# Reading an antibody interface on a bacterial methyltransferase-like domain

The target is a methyltransferase type 11 domain-containing protein from Bacteria, and the sequence shown may be only one domain of it. Proteins of this family typically transfer methyl groups from S-adenosylmethionine.

Target sequence: MHIKVGGYFLFNIEHPTFTAGVNEDWIYDENGKPKYWPIDNYYYTGERETNFLGQRVIKQHHTLTQILNPLIKCGFQIEAIEEAMPSADMMGMPGMCHEMRRPMMLLVKVKKV

The site combines a loop running from Asn23 to Gly32, a strand from Glu49 to Gln55, and smaller patches around Lys35 to Trp37 and Met93 to Gly95. It mixes acidic residues (Glu24, Asp25, Asp29, Glu30) with aromatic and greasy ones (Trp26, Tyr28, Phe52, Leu53).

The binder is an antibody Fv with a heavy chain (HC) and a light chain (LC), each numbered sequentially from its first residue.

Starting binder, HC then LC: VH: QVQLVQSGAEVRKPGASVKVSCKASGDIFFYYMRSWVRQAPGQGLEWMGSISHFYGILAYAQKFQGRVTITADESTSTAYMELSSLRSEDTAIYYCARGGRGGIFSLSWGKGTLVTVSS VL: DIQMTQSPSTLSASIGDRVTITCRASEGISSYLAWYQQKPGKAPKLLIYKASTLISGAPSRFSGSGSGTDFTLTISSLQPDDFATYYCQQTYSPTGTFGGGTKLEIK

Modelled complex:
Amino acid sequence: MHIKVGGYFLFNIEHPTFTAGVNEDWIYDENGKPKYWPIDNYYYTGERETNFLGQRVIKQHHTLTQILNPLIKCGFQIEAIEEAMPSADMMGMPGMCHEMRRPMMLLVKVKKV
Amino acid sequence: QVQLVQSGAEVRKPGASVKVSCKASGDIFFYYMRSWVRQAPGQGLEWMGSISHFYGILAYAQKFQGRVTITADESTSTAYMELSSLRSEDTAIYYCARGGRGGIFSLSWGKGTLVTVSS
Amino acid sequence: DIQMTQSPSTLSASIGDRVTITCRASEGISSYLAWYQQKPGKAPKLLIYKASTLISGAPSRFSGSGSGTDFTLTISSLQPDDFATYYCQQTYSPTGTFGGGTKLEIK
């Protein structure tokens, strides 16, 4: 795949703080409320096994450095980064306030220079 | 604080159906699983089924397939479990429970609904 | 369905004892195992999920260990509040099977 000089590439990926989440889950209190999103072993990258609603999922954990620096080395300029959060419309949904406590997705826009 | 409020005790005759409700209140993750677990007198816990309406997930224990129907109404944050063709061995406390993000473990439990099946 | 075999079915112990309860799965379930405590007339309460993660606010004397097929719940120094029935649950597959339970009684 080749992106011409001046071309843009936009991609999204799960945020490193999300993928570094222990079990990809919250720590819960005795009433079942999410207490903390624990992050551990951030620099130990590679495969992580998670379970999402009873489905086993193998995901990759990469650091911000591993995501971004190769783009720079390959001749891309980082134009924008967005640590996505729920839209204002979504904030009225039950439990969505907890999505403001850590980013789930990272969006990156780059330009070939 | 998250609370699960279940409908009141029911008495039914064999062959009838029963529908139990479970309303969630407070700061709830509505896109997580709601599960139904029953416990017959003096017996252990038995998983019946689970629903996540937001994610389109519905699972039933094979033992209850064909007799149980689990539904949800997101506008009222209420899940329902209906068990048909009742038998005396269906006499039990029926619990509603709410799961977390990472699996189907049950973080919060309702107080249970006693269903008695007798002639 | 994954079968969960819990032992012992009944355990008598004294206050201060170290207590262990075991749970065995019929096939590998990685670390996807939960432990619940239930007192008479009450709904179960989650103690441990993902084999070893203690729910926040639960007493630190409770711990869980194991992976694969063999799992253990340990109470390091038994207290009066700990006399209850304990259940394991595999949370590996969508059909969340429970163990038969362990009733922990005063000796």

Every structure and every effect on binding described here is a presumably reasonable model estimate, not a measurement. Each mutant is compared with the current lead, which at first is the starting binder.

## HC G103H

What happens when HC Gly103, whose backbone hydrogen-bonds to target Asn51, becomes a histidine?

Predicted binding is essentially unchanged, and the current lead stays. In the model, His103 gives up the Asn51 bonds and instead hydrogen-bonds to target Asp25 and rests against it. Contacts from HC Phe105 and LC Tyr49 to target Tyr28 also disappear. The likely reading is a trade: a polar ring finds an acidic partner, but other contacts pay for it.

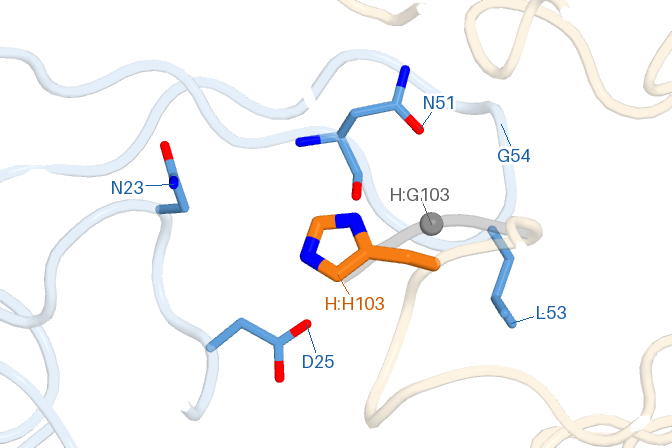
HC G103H, with the old side chain in gray, the new one in orange, and target residues Asn23, Asp25, Asn51, Leu53 and Gly54 in blue. Throughout, dashed lines are the polar contacts of just the one model drawn; only those that persist from model to model count as bonds in the text.

## HC R101K

HC Arg101 forms a salt bridge with target Glu24, hydrogen-bonds to that residue's backbone, and lies against Phe18 and Phe52. Its own backbone also bonds to Tyr28 and Leu53. Can lysine, which keeps the positive charge, take over?

The mutant underperforms in silico, so the arginine stays. The model cannot place Lys101 reliably, so its contacts explain nothing directly. Charge alone is probably not enough here: arginine's larger, flatter head group can hydrogen-bond and cover aromatic rings at once.

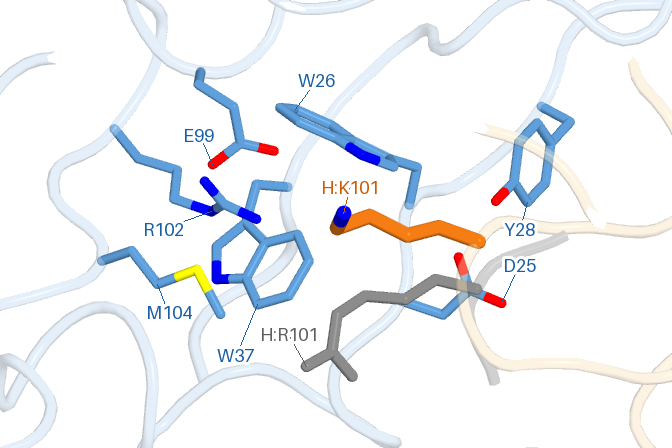
HC R101K, with target residues Asp25, Trp26, Tyr28, Trp37, Glu99, Arg102 and Met104.

## HC Y55E

HC Tyr55 lies against target Phe52 and Leu53. Would a glutamate do as well there?

Computed binding goes down, and the current lead is kept. Glu55 has no dependable position in the model. A plausible reason is that a charged side chain is a poor match for two greasy neighbors that an aromatic ring covers well.

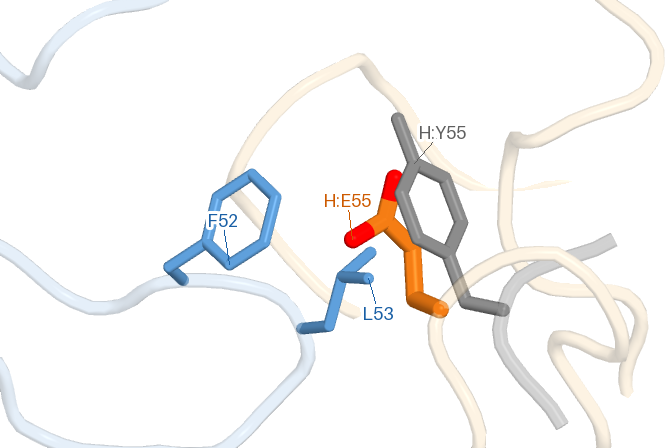
HC Y55E, with target residues Phe52 and Leu53.

## LC S30A and LC I55L

This mutant carries two replacements. LC Ser30 only grazes target Glu49, while LC Ile55 sits against Tyr28, Asp29 and Glu30. Does trimming the first and reshaping the second matter?

Predicted binding is about the same, and neither replacement is carried forward. Ala30 has no steady target contact. Leu55 still rests on Asp29 and Glu30 but loses Tyr28, and a few neighboring contacts go too. Since leucine and isoleucine are similar in size and greasiness, a near-tie is unsurprising.

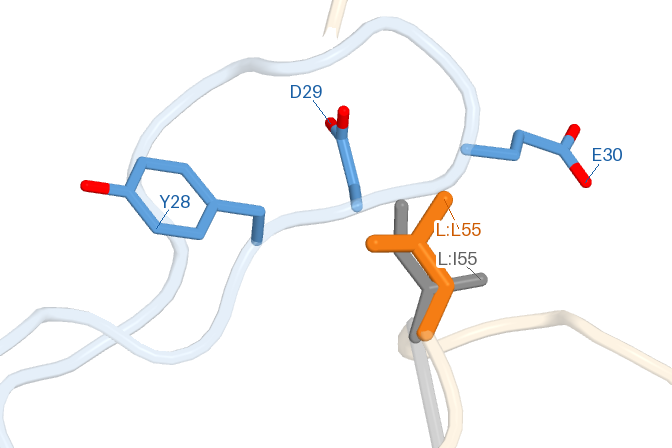
LC I55L, with target residues Tyr28, Asp29 and Glu30.

## LC I55E

Same position, different chemistry: what if LC Ile55, beside target Tyr28, Asp29 and Glu30, becomes a glutamate?

The replacement is expected to reduce affinity, and the isoleucine remains. The new side chain has no trustworthy placement, but the neighborhood suggests a cause: a negative charge is brought close to two acidic target residues.

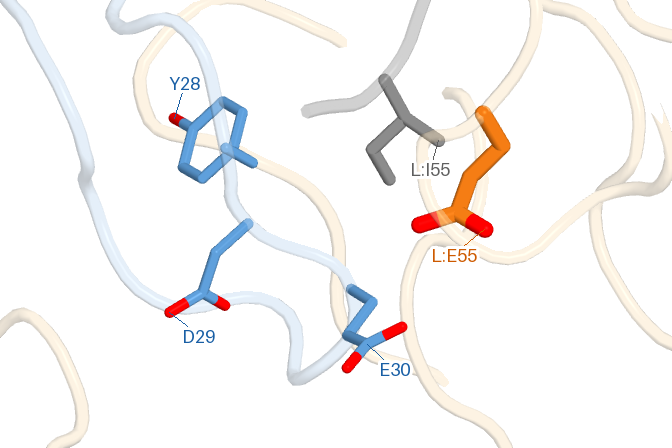
LC I55E, with target residues Tyr28, Asp29 and Glu30.

## HC S52Y and HC I104S

Here HC Ser52, which brushes target Leu53, becomes a large tyrosine, and HC Ile104, which lightly touches Leu53 and Gly54, becomes a small serine. Does swapping bulk between these positions help?

This mutant underperforms the current lead in silico and is dropped. Neither new residue is placed with confidence, so the contacts give no explanation. Crowding at 52 and lost greasy surface at 104 are both possible, and the pair cannot tell them apart.

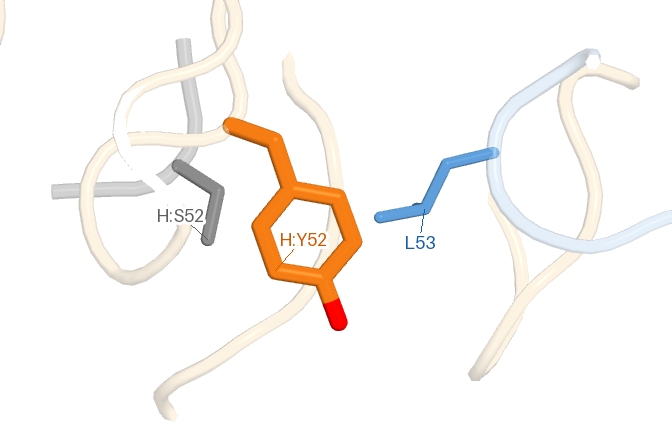
HC S52Y, with target residue Leu53.

## HC G102P and LC K50P

Two prolines enter together. HC Gly102 offers a backbone hydrogen bond to target Asp25, and LC Lys50 hydrogen-bonds to Asn23 and lies against it. Can either spot tolerate the stiff ring?

Predicted binding is reduced, and the current lead is unchanged. Neither proline has a reliable pose. Proline restricts the backbone and cannot replace lysine's polar, charged end, so either replacement could be at fault.

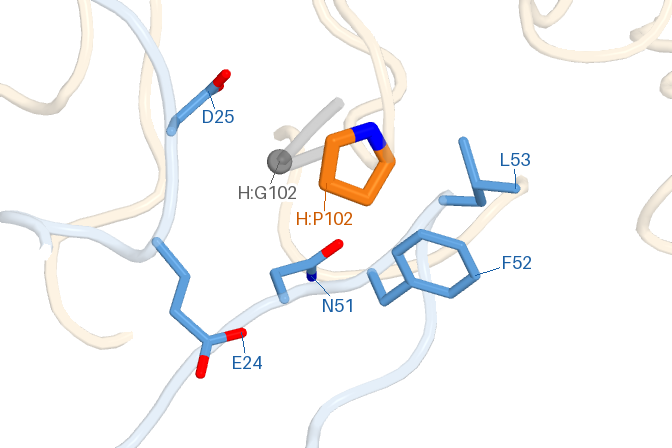
HC G102P, laid onto the earlier design's pose, with target residues Glu24, Asp25, Asn51, Phe52 and Leu53.

## LC S56I

LC Ser56 hydrogen-bonds to target Lys35, touches Asp29, and shares backbone-to-backbone bonds with Tyr28 and Glu30. Is it worth giving up the polar side chain for a greasy one?

The mutant outperforms the current lead in silico and becomes the new lead. Ile56 keeps the backbone bonds and now lies against Ile27, Asp29, Lys35 and Tyr36. The side-chain bond to Lys35 is gone, but the broader nonpolar contact probably more than makes up for it. As the only replacement, S56I gets the credit.

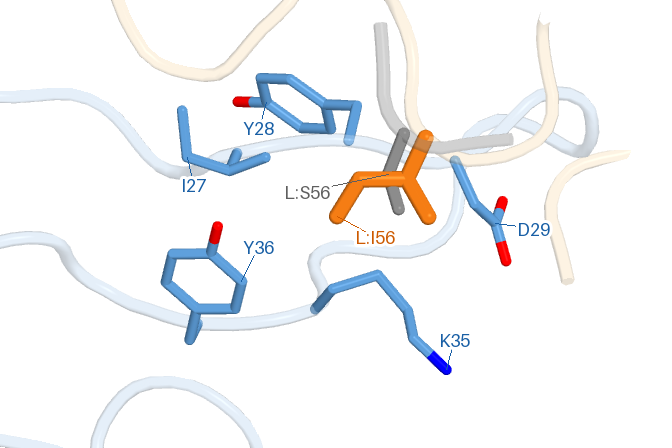
LC S56I, with target residues Ile27, Tyr28, Asp29, Lys35 and Tyr36.

## HC D27W and LC T91N

In the current lead, HC Asp27 skims target Pro94 and Gly95, and LC Thr91 just reaches Asn51. Could a big aromatic at 27 and an amide at 91 get more from these light contacts?

Computed binding goes down sharply, and both replacements are dropped. The model commits to no position for either new residue, so the contacts do not show why. Bulky tryptophan may simply not fit, but the damage could come from either chain.

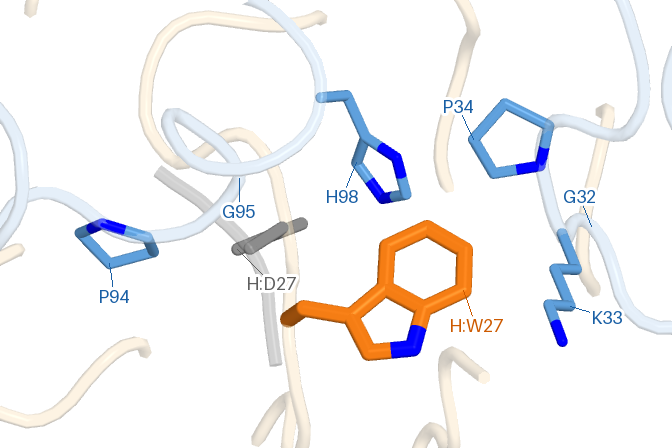
HC D27W, with target residues Gly32, Lys33, Pro34, Pro94, Gly95 and His98.

## HC G102D and HC F105Y

HC Gly102 now shares a backbone-to-backbone bond with target Leu53, and HC Phe105 lies against Tyr28. What do an acid at 102 and an added hydroxyl at 105 do?

The pair is expected to reduce affinity, so the lead stands. Asp102 keeps the Leu53 bond and touches Phe52, but its negative charge sits near target Asp25. Tyr105 hydrogen-bonds to Asp25 yet no longer shows the Tyr28 contact. Like-charge repulsion at 102 is a reasonable suspect, though the two effects are not separated.

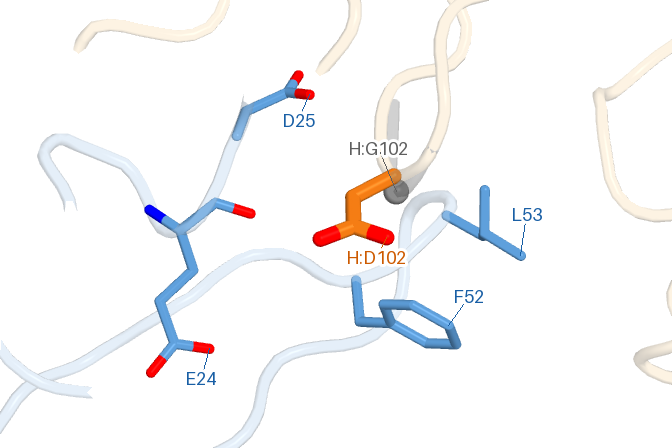
HC G102D, with target residues Glu24, Asp25, Phe52 and Leu53.

## HC F54Y and HC G102S

HC Phe54 has no steady target contact, and HC Gly102 has its backbone bond to target Leu53. Does a tyrosine at 54 with a small, uncharged polar residue at 102 change the picture?

Predicted binding is improved, and both replacements join the current lead. Tyr54 still has no steady contact. Ser102 keeps the Leu53 bond, its side chain hydrogen-bonds to the backbone of Glu24, its backbone bonds to Asp25, and it touches Asp25 and Phe52. HC Arg101 also gains contact with Trp37. Serine offers polarity without charge, which suits this acidic corner, but the contribution of F54Y is not isolated.

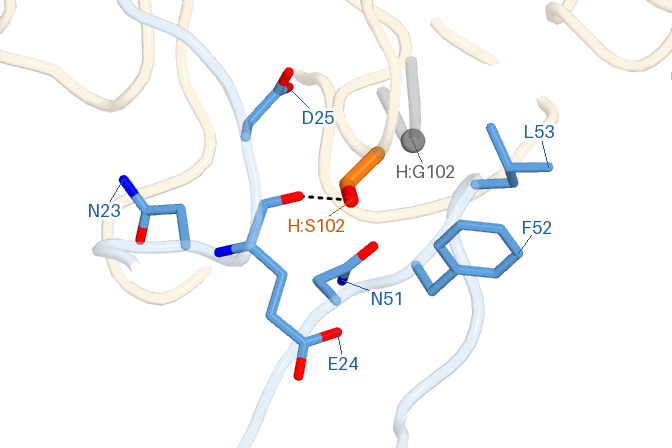
HC G102S, with target residues Asn23, Glu24, Asp25, Asn51, Phe52 and Leu53.

## HC S52D and HC F105L

HC Ser52 still only brushes target Leu53, and HC Phe105 still covers Tyr28. What if the first becomes charged and the second loses its ring?

This mutant falls far behind the lead in silico and is discarded. Neither side chain is placed dependably. A charge beside greasy Leu53 and a missing aromatic partner for Tyr28 are both plausible causes, and the data cannot divide the blame.

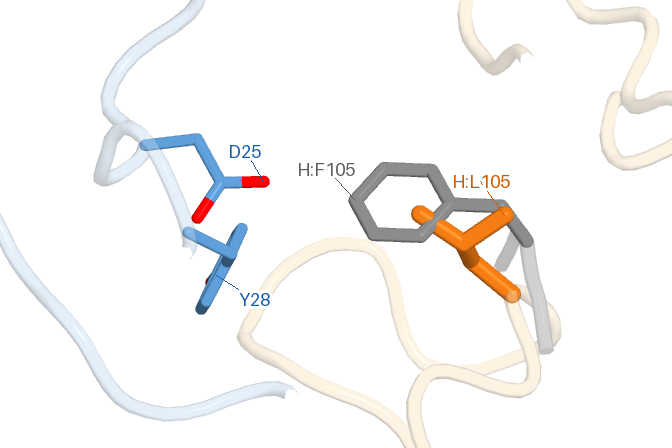
HC F105L, with target residues Asp25 and Tyr28.

## HC G99S and LC G96A

Neither HC Gly99 nor LC Gly96 has a steady target contact. Can slightly larger residues at such quiet positions matter?

The mutant outperforms the lead, by prediction, and both replacements are carried forward. Ser99 just grazes Leu53, Ala96 still touches nothing steadily, and HC Ile104 now rests on Gly54. These contacts are too slight to explain much. Both residues restrict the backbone more than glycine does, which may help hold the loops, but neither replacement is tested alone.

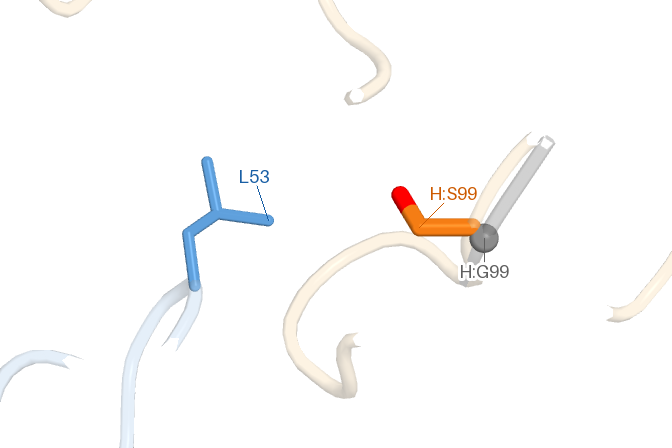
HC G99S, with target residue Leu53.

## LC T91S

LC Thr91 makes only faint contact with target Asn51. Does removing one methyl group go unnoticed?

It does not: computed binding goes down, and threonine stays. Ser91 even gains a backbone hydrogen bond to Asn51. Elsewhere, however, HC Arg101 loses Trp26, the HC Ser102 side chain loses its bond to the Glu24 backbone, and HC Gly103 loses its backbone bond to Asp25. Those losses probably outweigh the gain, though how so small a change causes them is unclear.

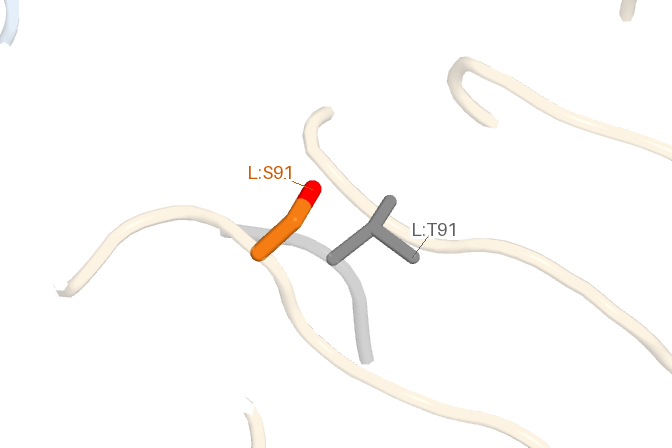
LC T91S, where no target residue is close enough to be drawn.

## HC F29S and HC S52T

HC Phe29 has no steady contact in the current lead, and HC Ser52 brushes target Leu53. Is the phenylalanine dispensable, and does an extra methyl at 52 help?

Predicted binding is about the same, so the lead is kept. The whole pose shifts. Ser29 grazes Trp26, Tyr28, Pro34 and Gly95, and Thr52 now rests firmly on Leu53. New contacts to Gly32, Lys33 and Met96 appear, while HC Ile57 loses Leu53 and HC Arg101 loses Trp26. Gains and losses seem to cancel.

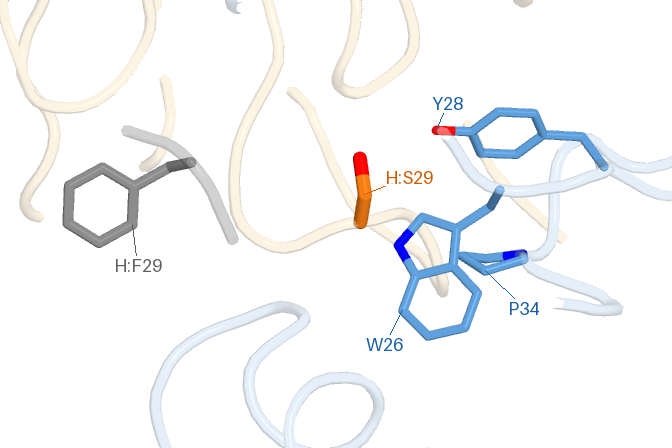
HC F29S, with the old binder laid onto the new pose and target residues Trp26, Tyr28 and Pro34.

## HC S52T and LC T91S

Now S52T, at the residue brushing target Leu53, is paired with T91S, at the residue faintly touching Asn51. Can the fuller contact at 52 offset the change at 91?

Far from it: predicted binding is strongly reduced, and the lead stays. Thr52 does rest on Leu53, and HC Ser102 gains a side-chain bond to Asp25. But that side chain loses the Glu24 backbone, HC Gly103 loses Asp25, and HC Ile104 moves from Leu53 to Asn51. Disruption around Glu24 and Asp25 is the likeliest cause, though it does not account for the size of the drop.

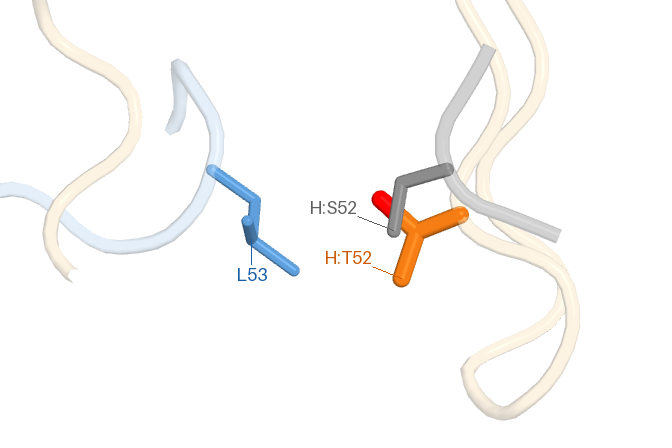
HC S52T, with target residue Leu53.

## The final design

The best design is the starting binder plus LC S56I, HC F54Y, HC G102S, HC G99S and LC G96A. It is predicted to bind far better than the start, with moderate confidence in its modelled interface.

Final binder, HC then LC: VH: QVQLVQSGAEVRKPGASVKVSCKASGDIFFYYMRSWVRQAPGQGLEWMGSISHYYGILAYAQKFQGRVTITADESTSTAYMELSSLRSEDTAIYYCARSGRSGIFSLSWGKGTLVTVSS VL: DIQMTQSPSTLSASIGDRVTITCRASEGISSYLAWYQQKPGKAPKLLIYKASTLIIGAPSRFSGSGSGTDFTLTISSLQPDDFATYYCQQTYSPTATFGGGTKLEIK

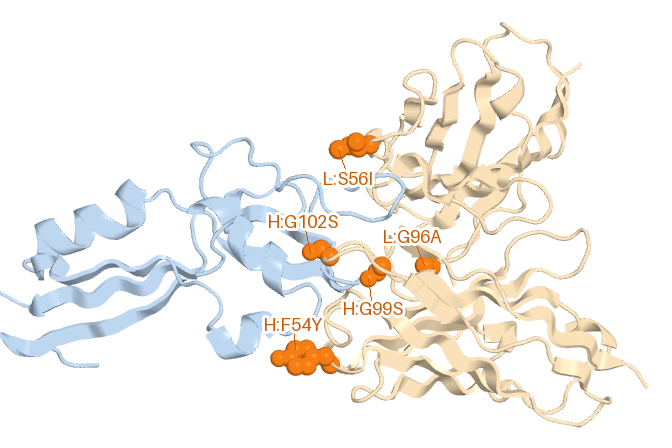
The whole final complex, with the target in pale blue, the binder in pale orange, and the side chains that differ from the start as orange spheres.

## What this target wants from a binder

The predictions favor an arginine at HC 101, where it meets Glu24 and the surrounding aromatics; lysine is not an adequate substitute. Next to it, HC 102 seems to want something small, polar and uncharged. Serine appears in an improved pair, while aspartate and proline appear in weaker ones, so this lesson is probable rather than proven.

Greasy surface on the target calls for matching side chains. An aromatic at HC 55 suits Phe52 and Leu53, and glutamate does not. Phenylalanine at HC 105 looks worth keeping against Tyr28, though its alternatives were only tried alongside other changes. On the light chain, isoleucine at 56 is the clearest gain, and position 55 accepts isoleucine or probably leucine, but not an acid beside Asp29 and Glu30.

Quiet positions deserve care as well. Threonine at LC 91 is favored over serine despite its faint contact. Serine at HC 52 is the safe choice, since no replacement there comes with a gain. Above all, the predictions advise against adding negative charge near the acidic loop or against the greasy strand, and against judging a replacement only by the new contact it makes.